# Side-chain changes in a minibinder against a Parvularcula SRPBCC protein

A histidine projects from a loop of the target, an SRPBCC domain-containing protein from Parvularcula, beside a largely nonpolar patch of prolines, valines and aromatic residues. A 63-residue helical minibinder was modelled against this site. All structures and effects described here came from computation, not from experiment.

Target sequence: MQRSILTSTLALTALGIASAEVVTASDTGFKLKHEAVSPLAPDALWERLMEPSEWWDGAHSYSGDAANLSMEDSAGSYWREDWEGGSVIHGQILTVMKGKQLVLSAPFGPLHATGAECIWTIILAPAEGGGTKISSTHTVAGSEGTGLQELAGPVDFVMGNGIMRLAEAP

Starting binder: SEVKREETKQDMLWIYATLKQRAPDDAESQALLRRAAEYLEELETTDDIEEVRREFFAVARRV

Predicted complex (target, then binder):
Amino acid sequence: MQRSILTSTLALTALGIASAEVVTASDTGFKLKHEAVSPLAPDALWERLMEPSEWWDGAHSYSGDAANLSMEDSAGSYWREDWEGGSVIHGQILTVMKGKQLVLSAPFGPLHATGAECIWTIILAPAEGGGTKISSTHTVAGSEGTGLQELAGPVDFVMGNGIMRLAEAP
Amino acid sequence: SEVKREETKQDMLWIYATLKQRAPDDAESQALLRRAAEYLEELETTDDIEEVRREFFAVARRV
Repeated sequence: MQRSILTSTLALTALGIASAEVVTASDTGFKLKHEAVSPLAPDALWERLMEPSEWWDGAHSYSGDAANLSMEDSAGSYWREDWEGGSVIHGQILTVMKGKQLVLSAPFGPLHATGAECIWTIILAPAEGGGTKISSTHTVAGSEGTGLQELAGPVDFVMGNGIMRLAEAP
Repeated sequence: SEVKREETKQDMLWIYATLKQRAPDDAESQALLRRAAEYLEELETTDDIEEVRREFFAVARRV
């Protein structure tokens, strides 16, 4: 049996250069890659990254309101959502290297109840002209029958949208 | 446009897949999920993407 690798690239901003790519996808997992360039310097972009209420699209949250999202800048803390009707841990922070790297265990959205292992890695590096290059990968692995192949497209779109919004100057 | 349709489809699929996992197993919730799935099908051929999206979200909010 031959496994097909589906790759799509989307460049999508008036101010930065961005790409999105489903690197691999199968029923047992997928890998996504997103890149963008922000005019913000690495330290400023890091501060923005730590405030998901300022950049995450609330349409992709349980409460519908991004103001209910929060994150703390330390390993073992959470990217969480809290509202009158409930609370969700969207991800747990595994690594913080301030201004440089964030790693989360992050079963966002439809991944939440799948039991899949979901690792989201965000790397910030200086870009020419004083801005920052954002490199984002998602690695998802799980059991057959979970439907992960069908989730790669929607997850690629939502996470790519998030990275594009992160890259924008406020 | 076809770019708008594809983006709307992915957005709706995210939401639908999330709702399918969290929705209660009662008749009303499952009927609402079926209605949401019907709008996903309608999206494929509609000339009015924004109306189908709006109707989908109205159903999704009730799940």

Binder helix 1 initially lay across the target's H60, Y62 and F108–P110 loops and its helical residues G153–V158. Each mutant was made from the running best and compared with it. Changed residues belong to the binder, and the residues they contact belong to the target.

## 1. R22F

R22, on helix 1, packed against target Y62. Replacing it with phenylalanine left predicted affinity essentially unchanged, and the starting design remained the running best. F22 also met Y62, suggesting that a ring and arginine's long chain covered this tyrosine about equally well.

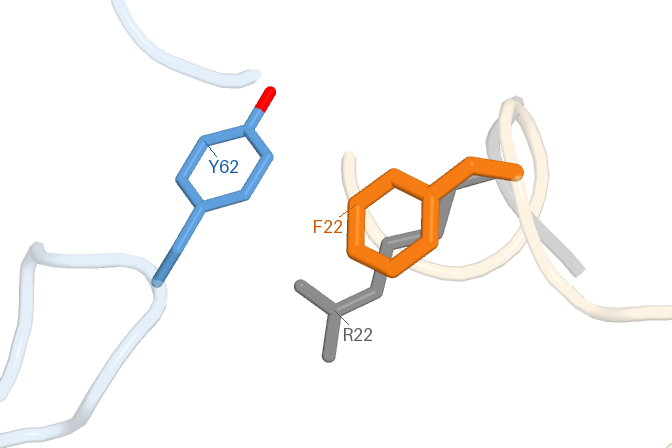
R22F beside target Y62, with the old side chain gray, the new one orange and target residues blue. Dashes in these pictures mark polar contacts in a single prediction; a bond that most other predictions lack is treated as absent in the text.

## 2. W14Y

W14 sat mid-interface, touching target H60, F108, G109, P110, P154, V155 and V158. The tyrosine mutant was a better predicted binder and became the running best. Y14 gave up H60 and F108 but kept the remaining packing and hydrogen-bonded to the G109 backbone. Tyrosine probably suited this pocket by combining a ring for the nonpolar walls with a hydroxyl for the backbone.

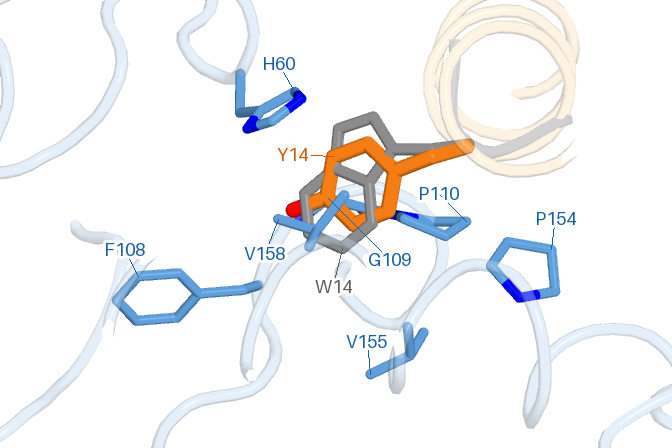
W14Y among target H60, F108, G109, P110, P154, V155 and V158.

## 3. D11Y and R22F

D11 hydrogen-bonded to target H60 and packed on F157, while R22 lay against Y62. Predicted affinity fell sharply with the two aromatic replacements, which were discarded. No reliable binding pose emerged. Because R22F alone had been neutral, the likelier cause was a tyrosine too bulky for the space beside H60.

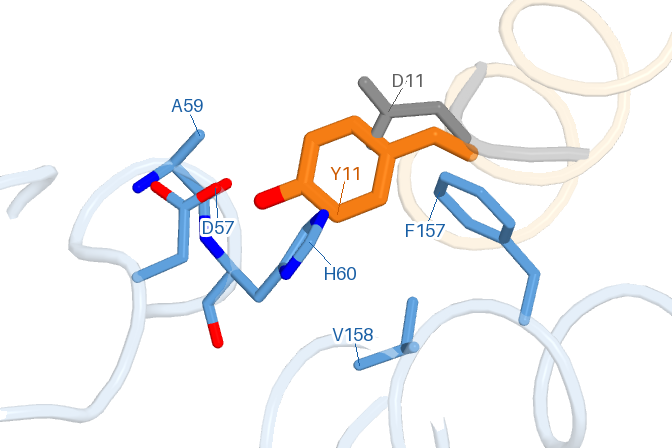
D11Y laid onto the earlier design's pose, near target A59, H60, F157 and V158.

## 4. Y14N

Y14 bonded to the target's G109 backbone and packed among P110, P154, V155 and V158. Asparagine made a far poorer predicted binder, so tyrosine stayed. The mutant could not be placed on the target with confidence. A short amide can form hydrogen bonds, but presumably could not fill this nonpolar pocket.

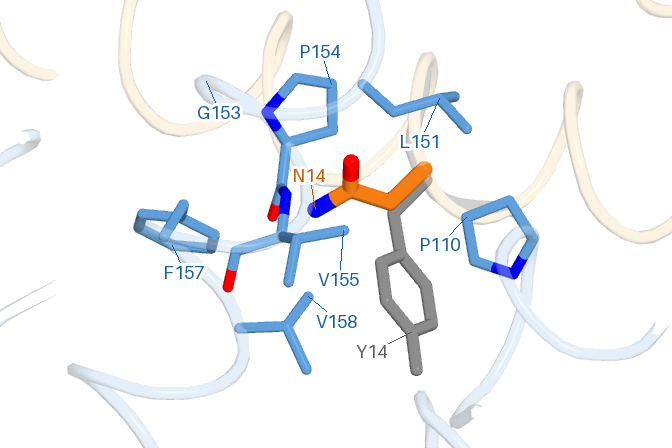
Y14N laid onto the earlier design's pose, near target P110, P154, V155 and V158.

## 5. E7R and Q10N

Early in helix 1, E7 rested on target F157, and Q10 on P154 and F157. Together the changes were predicted to diminish binding greatly and were dropped. R7 and N10 touched the same residues as before, so the contacts did not explain the loss.

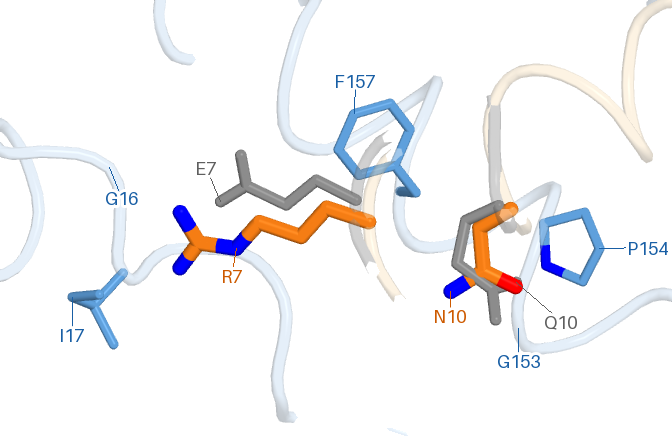
Q10N and E7R near target G153, P154 and F157.

## 6. Q21Y and F57W

Q21 packed on target P110 and hydrogen-bonded to its backbone, while F57, on binder helix 3, only grazed A59. Predicted affinity rose, and this mutant became the running best. Y21 now lay on H112 and A113, W57 covered A59 and G64, and binder Y14 and I15 both reached H60. The larger rings may have buried more loop surface, although neither change was tested alone.

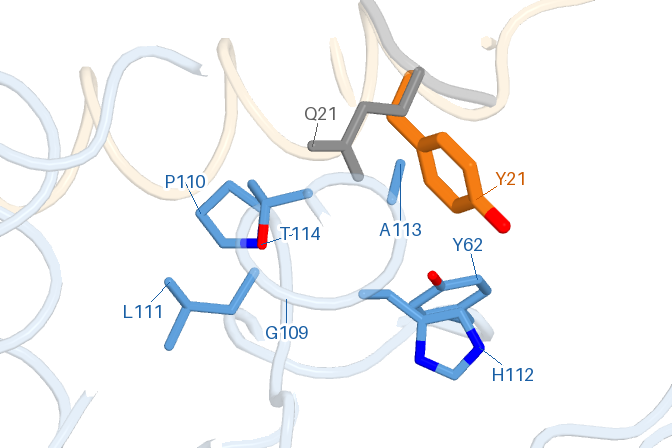
Q21Y near target P110, H112 and A113.

## 7. D11S, A17F and W57F

D11 contacted target H60 and F157, A17 touched P110, and W57 covered A59 and G64. The three changes were predicted to boost binding and were all carried forward.

The pose shifted. S11 kept the hydrogen bond to H60 and the contact with F157, and also packed on H60. F17 spanned P110, E150, L151 and P154, plausibly filling space that alanine had left empty. Binder Y21 left H112 and A113 to bond with E150 and pack on L151. On helix 3, F57 touched A59, while R61 gained a hydrogen bond to the A59 backbone and packing on S63 and G64. This mutant could not apportion the gain among its changes.

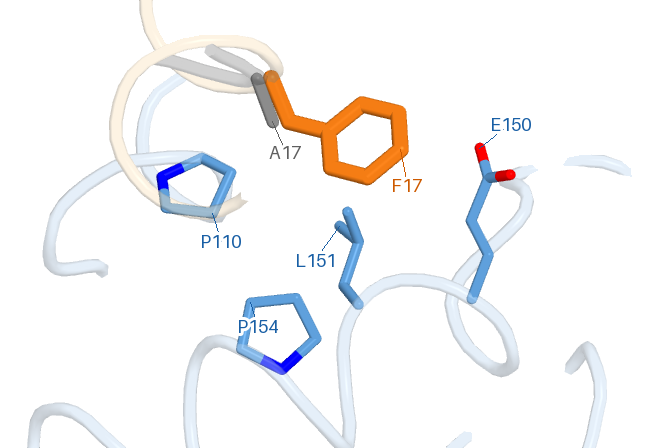
A17F among target P110, E150, L151 and P154.

## 8. S11D

S11 bonded to target H60 and packed on both H60 and F157. With aspartate restored, predicted affinity was much lower, and serine was retained. D11 still bonded to H60 but no longer packed on it. Binder I15 also lost H60, and R61 lost its A59 bond and S63 contact. Aspartate had served in earlier designs, but the shifted pose apparently favored a smaller, uncharged partner for the histidine.

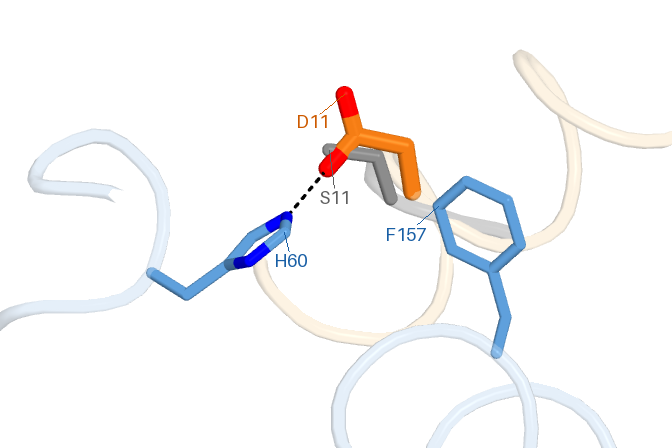
S11D beside target H60 and F157.

## 9. S11A and I15Q

S11 and I15, a helical turn apart, both packed on target H60, and S11 also hydrogen-bonded to it. This mutant was a poorer predicted binder and was not kept. A11 touched only F157, Q15 merely brushed A59 and S61, and binder F57 and R61 lost contacts with the same loop. Removing the hydroxyl, the nonpolar side chain or both probably loosened the hold around H60.

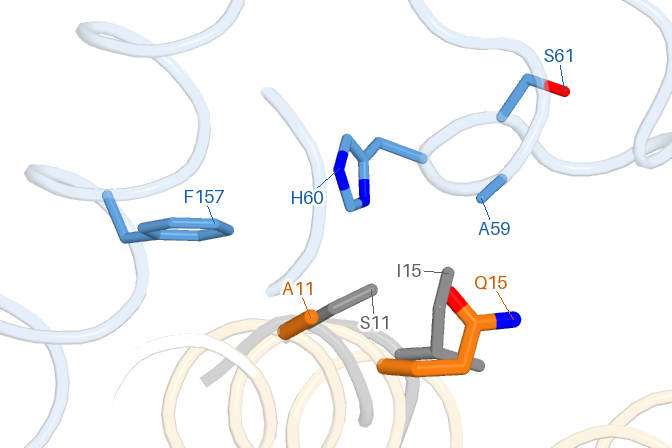
S11A and I15Q near target A59, H60, S61 and F157.

## 10. E7A, R22G and F57Y

E7, R22 and F57 packed on target F157, Y62 and A59, respectively. Predicted affinity fell, leaving the running best in place. A7 still met F157, but G22 lost Y62 and Y57 only skimmed A59 and H60. Binder T18 gained P110, whereas Q10, I15 and R61 each lost a contact. Glycine may have uncovered Y62 and weakened the helix, though its effect was not isolated.

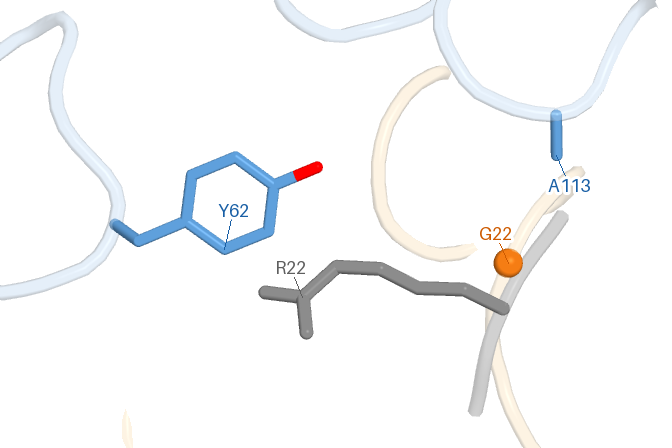
R22G near target Y62 and A113.

## 11. Y14V and R22V

Y14 filled the central pocket and bonded to target G109, while R22 covered Y62. The two valines were predicted to diminish binding severely and were rejected. No dependable pose was found. Loss of the ring at position 14 was the likely cause, given the Y14N result, but R22V may have contributed.

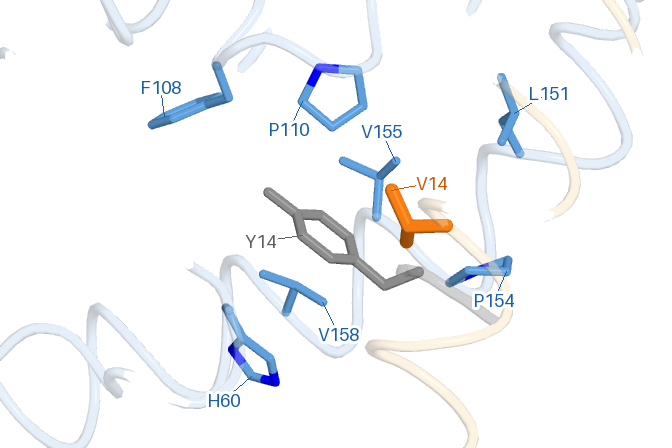
Y14V among target H60, P110, P154, V155 and V158.

## 12. I15H and F57L

I15 packed on target H60 and F57 on its neighbor A59. Predicted affinity was far lower for this pair, which was set aside. H15 formed a hydrogen bond to the A59 backbone, but L57 had no lasting target contact, and binder R61 lost A59, S63 and G64. The new bond apparently did not compensate for helix 3 losing its hold on the loop.

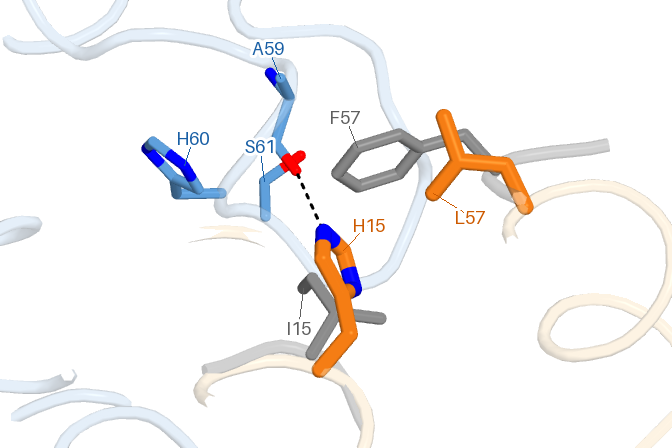
I15H and F57L near target A59, H60 and S61.

## 13. Y14R

The Y14 ring lay among target H60, G109, P110, P154, V155 and V158. With arginine in its place, predicted affinity fell steeply, and the running best stood. The pose became uncertain. Arginine offers length and hydrogen-bond donors, but burying its charge among prolines and valines was probably costly.

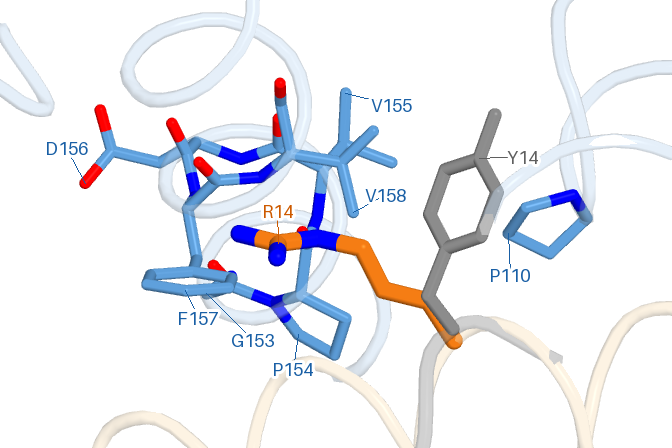
Y14R laid onto the earlier design's pose, near target P110, P154, V155 and V158.

## 14. R53I and R61Y

On helix 3, R53 barely reached target A59, while R61 bonded to the A59 backbone and packed on S63 and G64. The result was a poorer predicted binder, and both arginines stayed. I53 made no consistent contact, yet Y61 reproduced the interactions of R61, so the contacts offered little explanation.

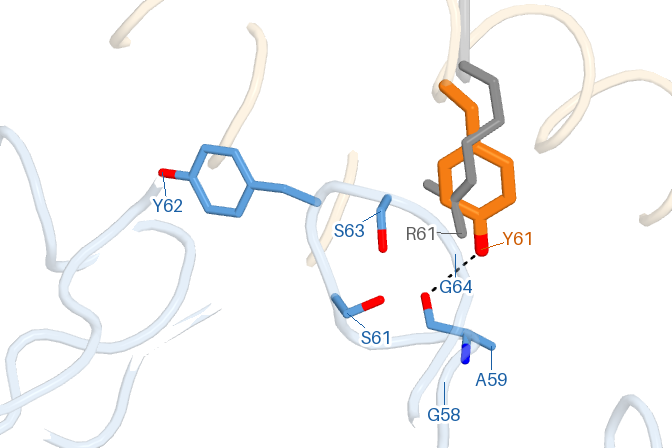
R61Y near target A59, S63 and G64.

## 15. V3E, S11D and Y14W

V3 had no stable target contact, S11 engaged target H60 and F157, and Y14 occupied the pocket. Predicted affinity was much lower, and none of the changes was adopted. E3 made no lasting contact either, D11 kept only its H60 bond, and W14 regained F108 but lacked the G109 bond. Binder I15, T18 and F57 also lost contacts. Earlier single changes had favored serine at 11 and tyrosine at 14, so both reversions probably hurt.

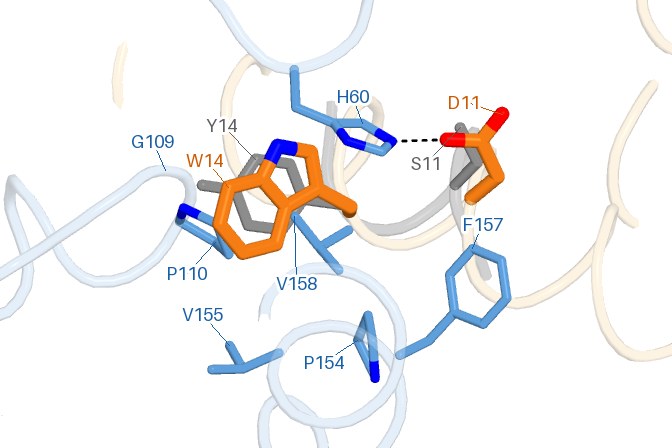
Y14W and S11D among target H60, G109, P110, P154 and F157.

## 16. E7M, Y21K and R61K

E7 packed on target F157, Y21 engaged E150 and L151, and R61 held A59, S63 and G64. This combination was a far poorer predicted binder and went no further. M7 kept F157, K21 turned to T114 and the T146 backbone, and K61 only brushed S63. Losing the bonds to E150 and A59 may have weakened both flanks of the interface.

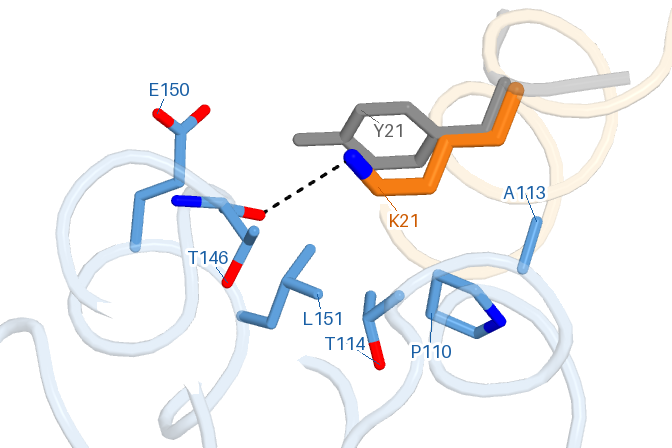
Y21K near target T114, T146, E150 and L151.

## 17. Q10K, Y21G and F57M

Q10 lay on target P154 and F157, Y21 on E150 and L151, and F57 on A59. Predicted affinity fell, and the mutant was not retained. K10 added G153, but G21 and M57 barely reached the target. Binder Y14 and R61 lost their bonds to the target backbone. Removing two rings may have let the binder sit less snugly.

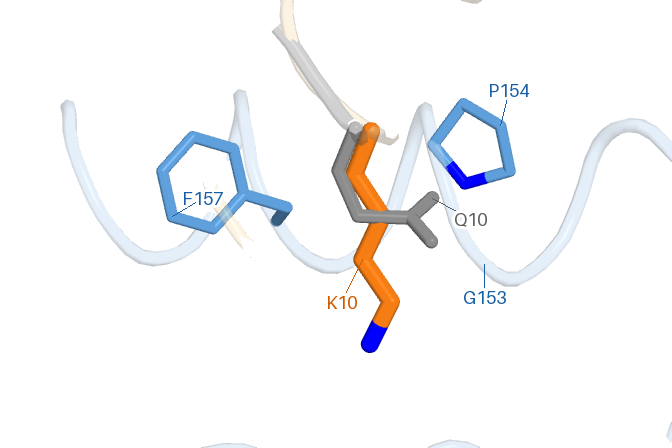
Q10K near target G153, P154 and F157.

## 18. I15V

I15 packed against target H60. Shortening it to valine made no appreciable difference to predicted affinity, and the running best kept isoleucine. V15 only grazed A59 and H60, and binder R61 lost S63, suggesting that these contacts mattered little on their own.

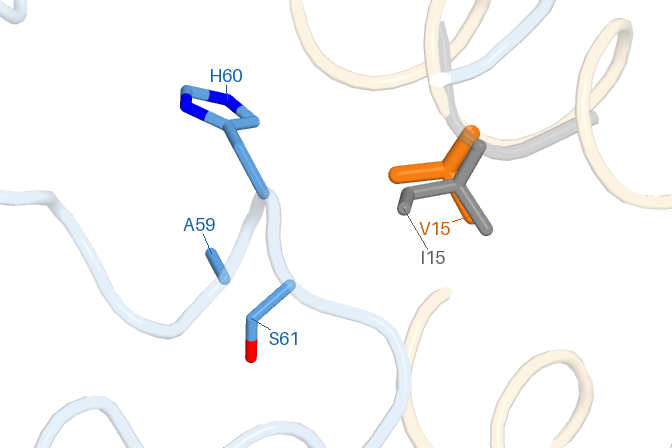
I15V near target A59, H60 and S61.

## What the target favors

Mutant 7 was the best overall, differing from the start by D11S, W14Y, A17F and Q21Y. Its predicted affinity was far higher, and its interface was modelled with confidence.

Final binder: SEVKREETKQSMLYIYFTLKYRAPDDAESQALLRRAAEYLEELETTDDIEEVRREFFAVARRV

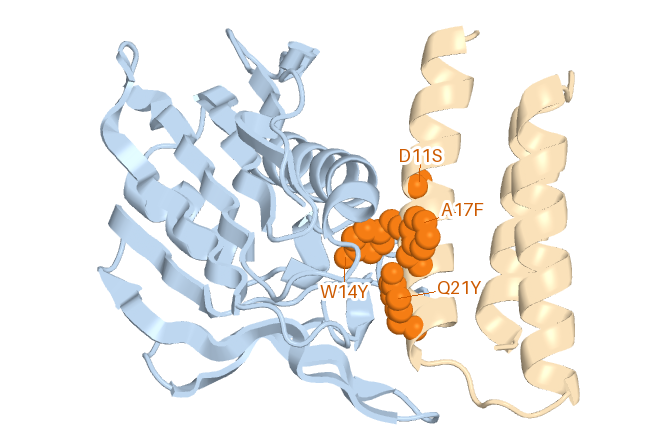
The final complex, with the target pale blue, the binder pale orange and side chains that differ from the start as orange spheres.

The predictions favored an interface carried by binder helix 1. Position 14 called for an aromatic ring among target P110, P154, V155 and V158, preferably tyrosine bonded to the G109 backbone. Position 11 did best with a small, neutral hydrogen-bonding partner for target H60. Rings at 17 and 21 covered the target's E150–L151 edge, and binder F57 and R61 held the A59–G64 loop, although these four positions were only changed in combinations. Position 15 tolerated valine, and position 22 phenylalanine.

The predictions argued against small or charged residues at 14, against tyrosine at 11 or aspartate there in the final pose, and against combinations that pulled helix 3 off the target loop.